# Changing a nanobody against Nitrospira TonB

The target, energy transducer TonB from Nitrospira: MPSIRESIRLVNRPTPRAREAIVSRILHADYGWLAEMLFAKVEQSKRYPTFAKSRRWQGNVMLQAVIHEDGSISDITIVTPSGHSILDLDAVALLEQASPVQLKYPLGQSHVVVHIPIGYRLE

The starting nanobody: QVQLQESGGGLVQAGGSLRLSCAASGNLSSNNIVGWYRQAPGKEREFVAGITRRSTRYADSVKGRFTISRDNAKNTVYLQMNSLKPEDTAVYYCAAFDPDDGVDYWGQGTQVTVSS

Predicted structure:
């Protein structure tokens, strides 16, 4: 049985109606690959700030950022703060350091606005 | 190894201004987060302001009154404190955090006392 990571495959040329559904899905393409790639890059570099760890501060930060076709990241803002400014600032810095990213696929437009959750959990 | 030295603290009347400096002796990466924290007697140390490569952030209690800035050529971070209030009285600490290796560096602190 295919794993969750296997993509939907097209085994045959679709009928005109099925082709319209596939084109519609492509035109409304999910940027999940971009979000996943950014999340992985941030998690690779993420360290728990020692001061926050000693205080056992936890939380989730939701960031918004603009990803450009050249892979640069700009306009990083905090949509939902974690409740602790040091965690929020660390999350912003991590995303700044991820710029530029090597895009796996073209964006299909000059830029994309993404929301990136960053979690700080102990244990 | 990085060592941080704060300066610019002192006694000031309410409504006055002070400028704190945090000088680093060593190379701070441009990726380092540098921040100011404060601790009043009997209270926990709290975040005041922070600066990344491209961003700043402030505690709600100081927004509009305090400004953090960085001079990479002098390897120094500043905290301009305006419209000071007695509740701003605290020891102010500079800290640098490197997100790549998780190491924190802290200064020894500088006293700020705001008289009523």
């Amino acid at each position: 049985m295919p794993s969750i990571r296997e993509s939907i495959r097209l085994v045959n040329r679709p009928t005109p109606r099925a082709r319209e559904a596939i084109v519609s899905r492509i035109l409304h393409a999910d940027y999940g690959w971009l979000a996943e790639m950014l999340f992985a890059k941030v998690e690779q570099s993420k360290r728990y700030p020692t001061f926050a760890k000693s205080r056992r501060w936890q939380g989730n930060v939701m960031l918004q950022a603009v990803i450009h076709e050249d892979g640069s990241i700009s306009d990083i803002t905090i949509v939902t703060p974690s409740g602790h400014s040091i965690l929020d600032l660390d999350a912003v810095a991590l995303l700044e350091q991820a710029s530029p990213v090597q895009l796996k696929y073209p964006l299909g437009q000059s830029h994309v606005v993404v929301h990136i959750p960053i979690g700080y959990r102990l244990e | 190894q990085v060592q941080l030295q704060e300066s610019g603290g002192g006694l000031v009347q309410a409504g006055g201004s002070l400028r704190l400096s945090c000088a680093a002796s060593g190379n701070l990466s441009s990726n380092n987060i540098v921040g100011w924290y404060r601790q009043a007697p009997g209270k926990e140390r709290e975040f005041v302001a922070g600066i990344t490569r491209r961003s700043t952030r402030y505690a709600d209690s100081v927004k509009g009154r305090f400004t953090i800035s960085r001079d990479n050529a002098k390897n120094t971070v500043y905290l301009q404190m305006n419209s000071l209030k007695p509740e701003d009285t605290a020891v102010y600490y500079c800290a640098a955090f490197d997100p790549d290796d998780g190491v924190d560096y802290w200064g020894q602190g500088t006293q700020v006392t705001v008289s009523s």

The site is mostly helical. The target offers hydrophobic I86, L89, V92 and A93 among acidic D88, D90 and E96, with R47, T50, F51 and R55 alongside. Numbering is sequential along each chain, not by an antibody scheme. All structures and binding effects here are computed, not measured.

Each mutant is compared with the reference, the best design so far. Changes always name nanobody residues.

## 1. D104S

D104 in CDR3 hydrogen-bonds to the target's T50 and the backbone of F51. What does serine do there?

Result: Predicted binding is about the same, and the reference stays. Serine bonds to both residues too, so the charge seems dispensable.

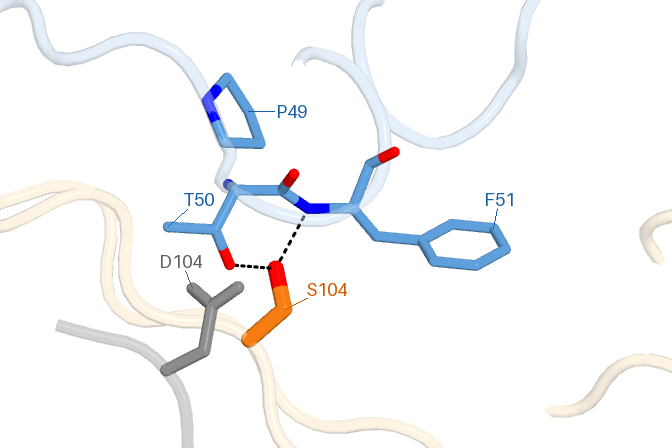
D104S by target P49, T50 and F51, with the old side chain gray, the new orange and the target blue. Only one of the repeated predictions is pictured each time, with dashes for its possible hydrogen bonds; only those that persist from model to model count as bonds in the text.

## 2. G50S/R53P/R54L/R57N

In CDR2, G50 grazes target L89, R53 and R54 bond to the backbone at target E96 and I73, and R57 forms a salt bridge with target D88. What if all four change?

Result: The mutant is far less likely to bind, by the model, which cannot place it reliably. Removing three arginines beside an acidic surface may contribute.

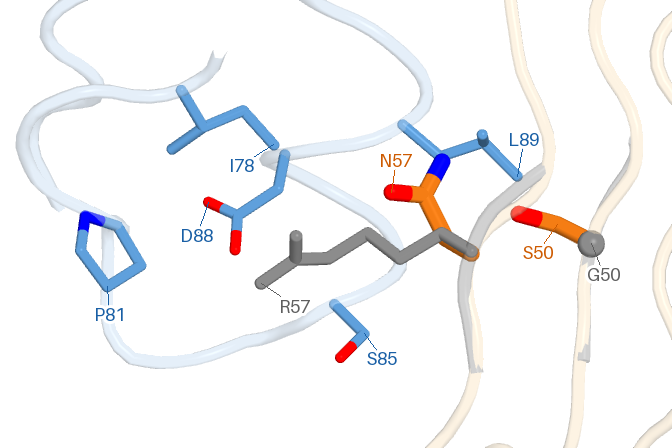
R57N and G50S, overlaid on the earlier pose, near target D88 and L89.

## 3. F97P/D101W/D104T

F97 rests against target R47, Y48 and P49, D101 brushes target R47, and D104 bonds to target T50. How does this CDR3 rewrite fare?

Result: It underperforms badly in silico, with no dependable placement. Proline may distort the loop, but no change is tested alone.

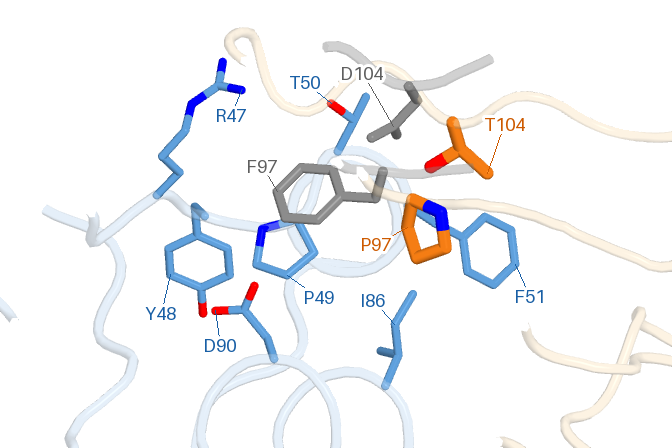
F97P and D104T near target R47, P49, T50 and F51.

## 4. G50F/R53W/R54S/R57N

G50 lies by target L89, while the CDR2 arginines reach target I73, D88 and E96. What about a set that includes aromatics?

Result: Predicted binding is far weaker, and the pose is uncertain. The D88 partner is again removed, and phenylalanine may crowd glycine's space.

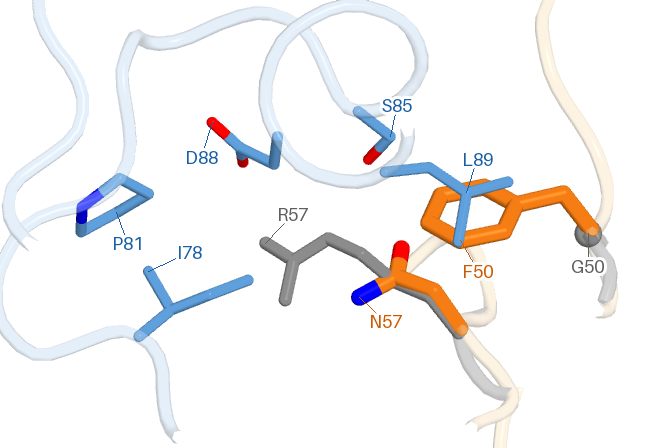
G50F and R57N, overlaid on the earlier pose, near target D88 and L89.

## 5. T52N/R54D/D100E

T52 touches target L89 and bonds to target E96, which R54 also lies against. D100 skims target R47 and Q97. What follows from these polar replacements?

Result: A much weaker binder is expected, without a trustworthy pose. Aspartate at 54 might repel the target's E96.

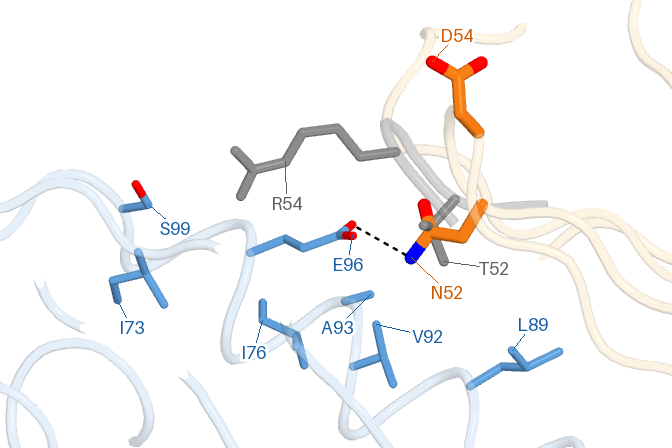
T52N and R54D near target I73, L89 and E96.

## 6. N31Q/S55Y/D104Q

N31 in CDR1 contacts target Q97, S55 in CDR2 bonds to target E96, and D104 bonds to target T50 and F51. What do larger side chains do?

Result: Predicted binding is essentially unchanged, so the reference stays. Y55 lies against target I78 and V92, and Q104 keeps backbone bonds. Q31 only grazes its partner, while R54 and G102 lose contacts, so gains and losses may cancel.

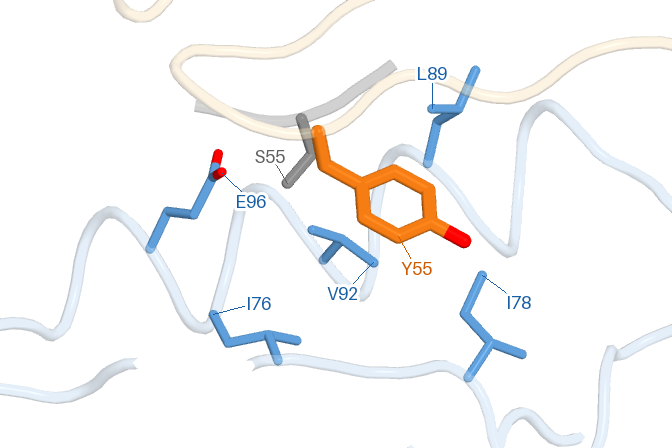
S55Y near target I78, V92 and E96.

## 7. N31V/I33Y/R53D/D104M

I33 in CDR1 sits on target L89, D90 and A93. N31, R53 and D104 meet target Q97, E96 and T50, respectively. How does changing all three loops fare?

Result: The model finds binding far less likely and settles on no pose. Tyrosine may be too bulky against the helix, and D53 brings negative charge near target E96.

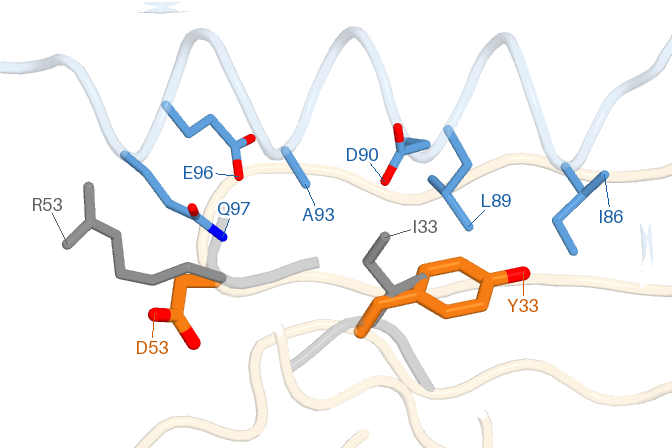
I33Y and R53D, overlaid on the earlier pose, near target L89, A93 and E96.

## 8. G50D/T52V/P99I

G50 and T52 adjoin target L89, with T52 also bonding to target E96. P99 in CDR3 touches target Q97. What do an acid and two branched side chains bring?

Result: Predicted binding is much weaker, with no reliable placement. A charge beside the target's leucine could be costly, though the cause is unresolved.

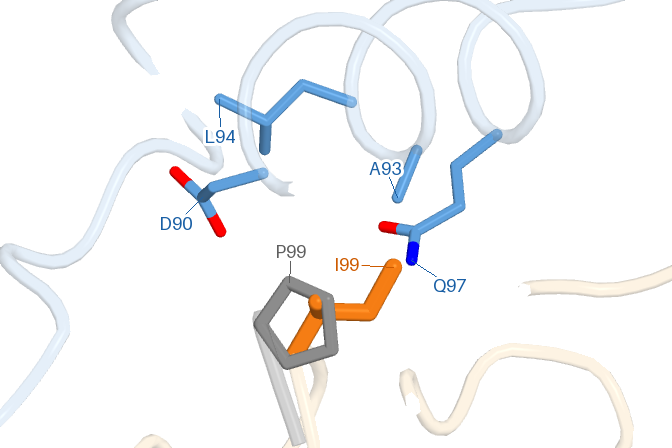
P99I, overlaid on the earlier pose, near target A93, L94 and Q97.

## 9. I33M/R54N/R57T

I33 covers target L89, D90 and A93, R54 bonds to the backbone of target I73, and R57 pairs with target D88. What happens with these neutral replacements?

Result: The mutant underperforms in silico. M33 and T57 retain only target L89, and N54 bonds through its backbone to target E96. Thinner packing and the missing salt bridge probably both matter.

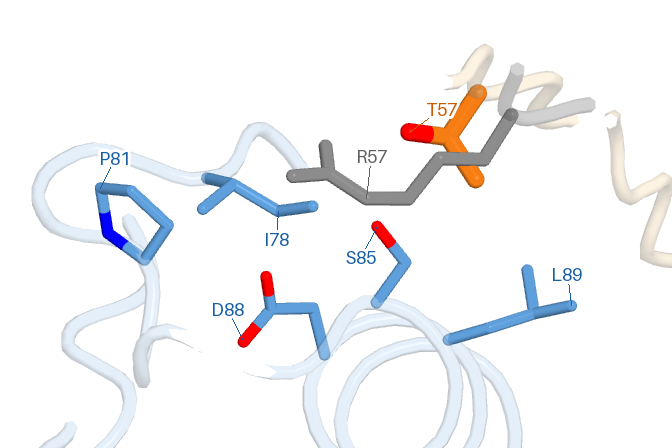
R57T near target I78, D88 and L89.

## 10. R57K

R57 lies along target I78, D88 and L89, with a salt bridge to D88. How does lysine compare?

Result: The mutant is expected to be a far stronger binder and becomes the reference. K57 keeps the salt bridge and touches target S85 instead of I78, while nanobody F97 gains target I86. The slimmer cation may let the interface settle closer, though the contacts hardly explain so large a gain.

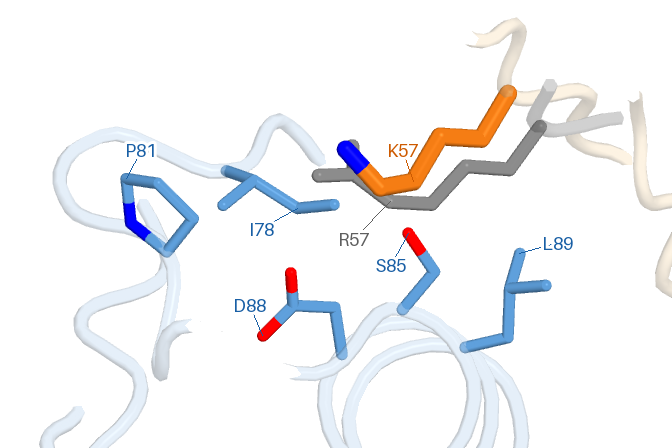
R57K near target I78, S85, D88 and L89.

## 11. T52V

T52 touches target L89 and hydrogen-bonds to target E96. What does swapping its hydroxyl for a methyl do?

Result: Predicted binding is far weaker. V52 contacts target V92 and A93, but the bond to E96 goes, as do those from the nanobody's R53 and R54 backbone. F97 also loses target I86. In this background, the hydroxyl seems to anchor CDR2.

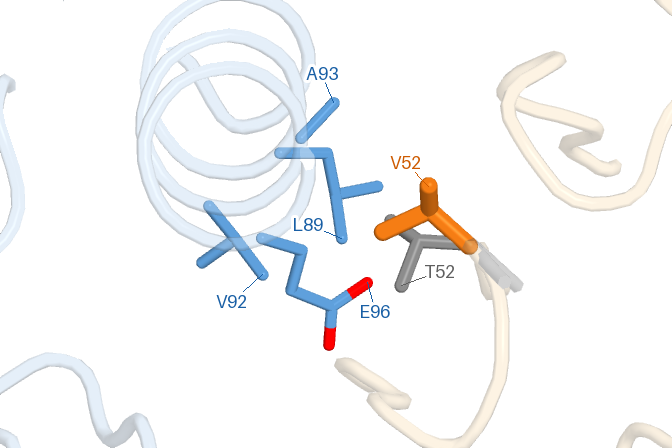
T52V near target L89, V92, A93 and E96.

## 12. R53L/S55V/F97Y

The R53 backbone and S55 bond to target E96, and F97 touches target I86. What comes of two aliphatic residues and a tyrosine?

Result: This mutant outperforms the reference in silico and replaces it. L53 keeps the backbone bond, V55 meets target V92, and Y97 reaches target P49, I86 and D90. Framework E44 gains a salt bridge with target R55. Broader packing may help, but the credit cannot be divided.

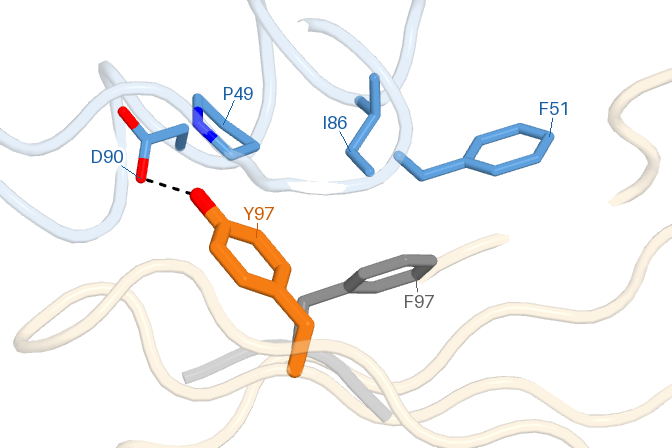
F97Y near target P49, F51, I86 and D90.

## 13. N31S/T52V/P99V/D100A

N31 grazes target Q97, T52 bonds to target E96, P99 rests on target A93, and D100 brushes target S45, R47 and Q97. How do these four fare together?

Result: Binding is more likely, by the model, and all four carry into the new reference. S31 bonds to target Q97, V52 covers target L89, V92 and A93, and V99 covers target A93, L94 and Q97. The V99 and A100 backbones bond to target R47, which proline, lacking an amide hydrogen, may have hindered.

CDR2 loses its bonds to target E96, but nanobody S30 gains one. That could explain why valine at 52 is tolerated here.

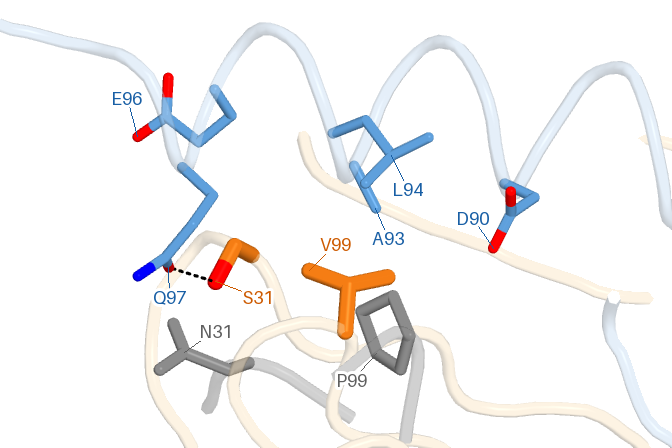
P99V and N31S near target A93, L94, E96 and Q97.

## 14. I33H/V52M/K57E

I33 and V52 share target L89 and A93, and K57 pairs with target D88. What about histidine, methionine and a charge reversal?

Result: The mutant is expected to be a far weaker binder, and its pose is unresolved. Glutamate probably repels the target's D88, and the other changes may disturb the packing.

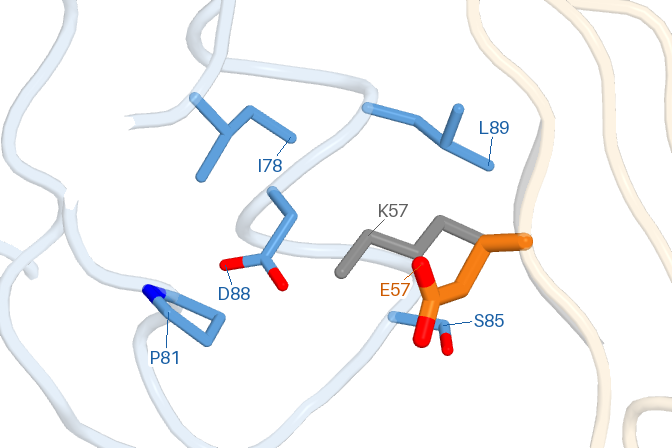
K57E, overlaid on the earlier pose, near target S85, D88 and L89.

## 15. G50N/Y58H/Y97F/D101E

These residues make only light contact: G50 with target L89, Y58 with target S85, Y97 with target R47 and D90, and D101 with target R47. What if they change?

Result: The mutant underperforms severely in silico, lacking a credible pose. The old contacts do not explain this, although every mutant that replaces G50 fares similarly.

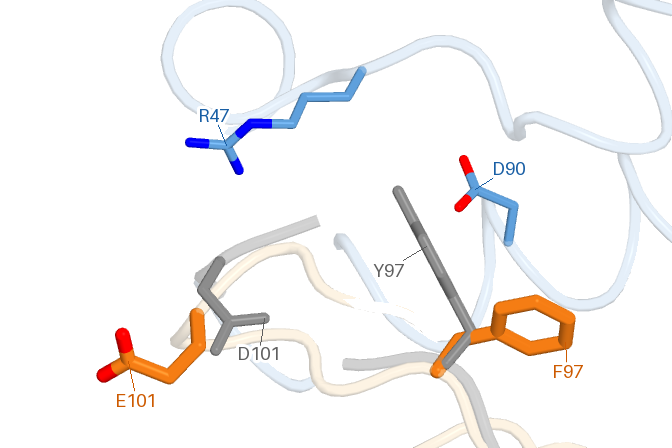
Y97F and D101E, overlaid on the earlier pose, near target R47 and D90.

## 16. I33Y/V52Y/Y97F/G102L

I33 and V52 lie against target L89 and A93, while Y97 and G102 skim target R47. What does a bulkier set do?

Result: Predicted binding is far weaker, and the model cannot position the nanobody with confidence. Two tyrosines may overfill the space over the helix.

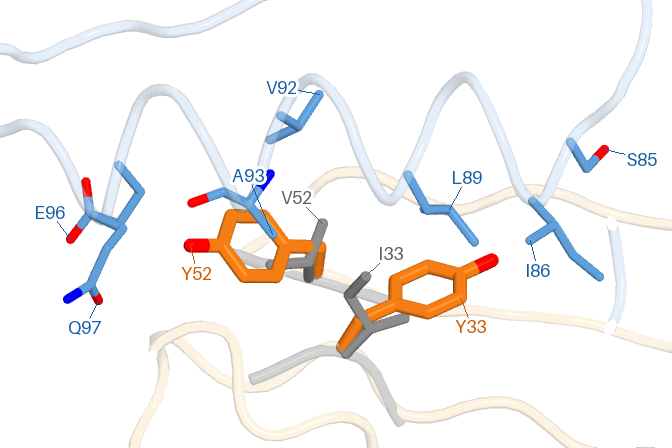
V52Y and I33Y, overlaid on the earlier pose, near target L89, V92 and A93.

## The final design

Mutant 13 is the best overall, with a confidently modelled interface and far stronger predicted binding than the start. It carries N31S/T52V/R53L/S55V/R57K/F97Y/P99V/D100A.

Its sequence: QVQLQESGGGLVQAGGSLRLSCAASGNLSSSNIVGWYRQAPGKEREFVAGIVLRVTKYADSVKGRFTISRDNAKNTVYLQMNSLKPEDTAVYYCAAYDVADGVDYWGQGTQVTVSS

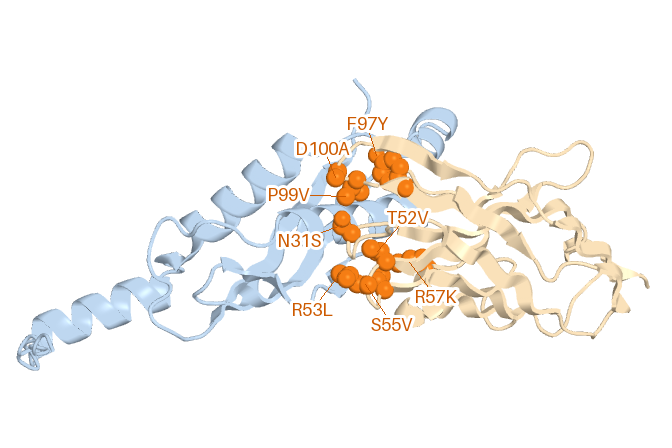
The final complex, with the target pale blue, the nanobody pale orange and changed side chains as orange spheres.

## What does this target want?

The predictions favor compact hydrophobic side chains at nanobody positions 33, 52, 55 and 99, covering target L89, V92, A93 and L94. Framework Y37 and F47 add aromatic packing on target I86. The clearest single preference is lysine at 57, opposite target D88.

Around this core, they favor polar partners: nanobody S30 and S31 for target E96 and Q97, the backbone at 99 and 100 for target R47, and E44 for target R55. Position 104 appears to accept several polar side chains beside target T50.

They disfavor removing the hydroxyl at 52 unless target E96 finds another partner. Losing the positive charge at 57, replacing G50, and placing rings at 33 or acids in CDR2 also look risky, though these appear only in combined changes.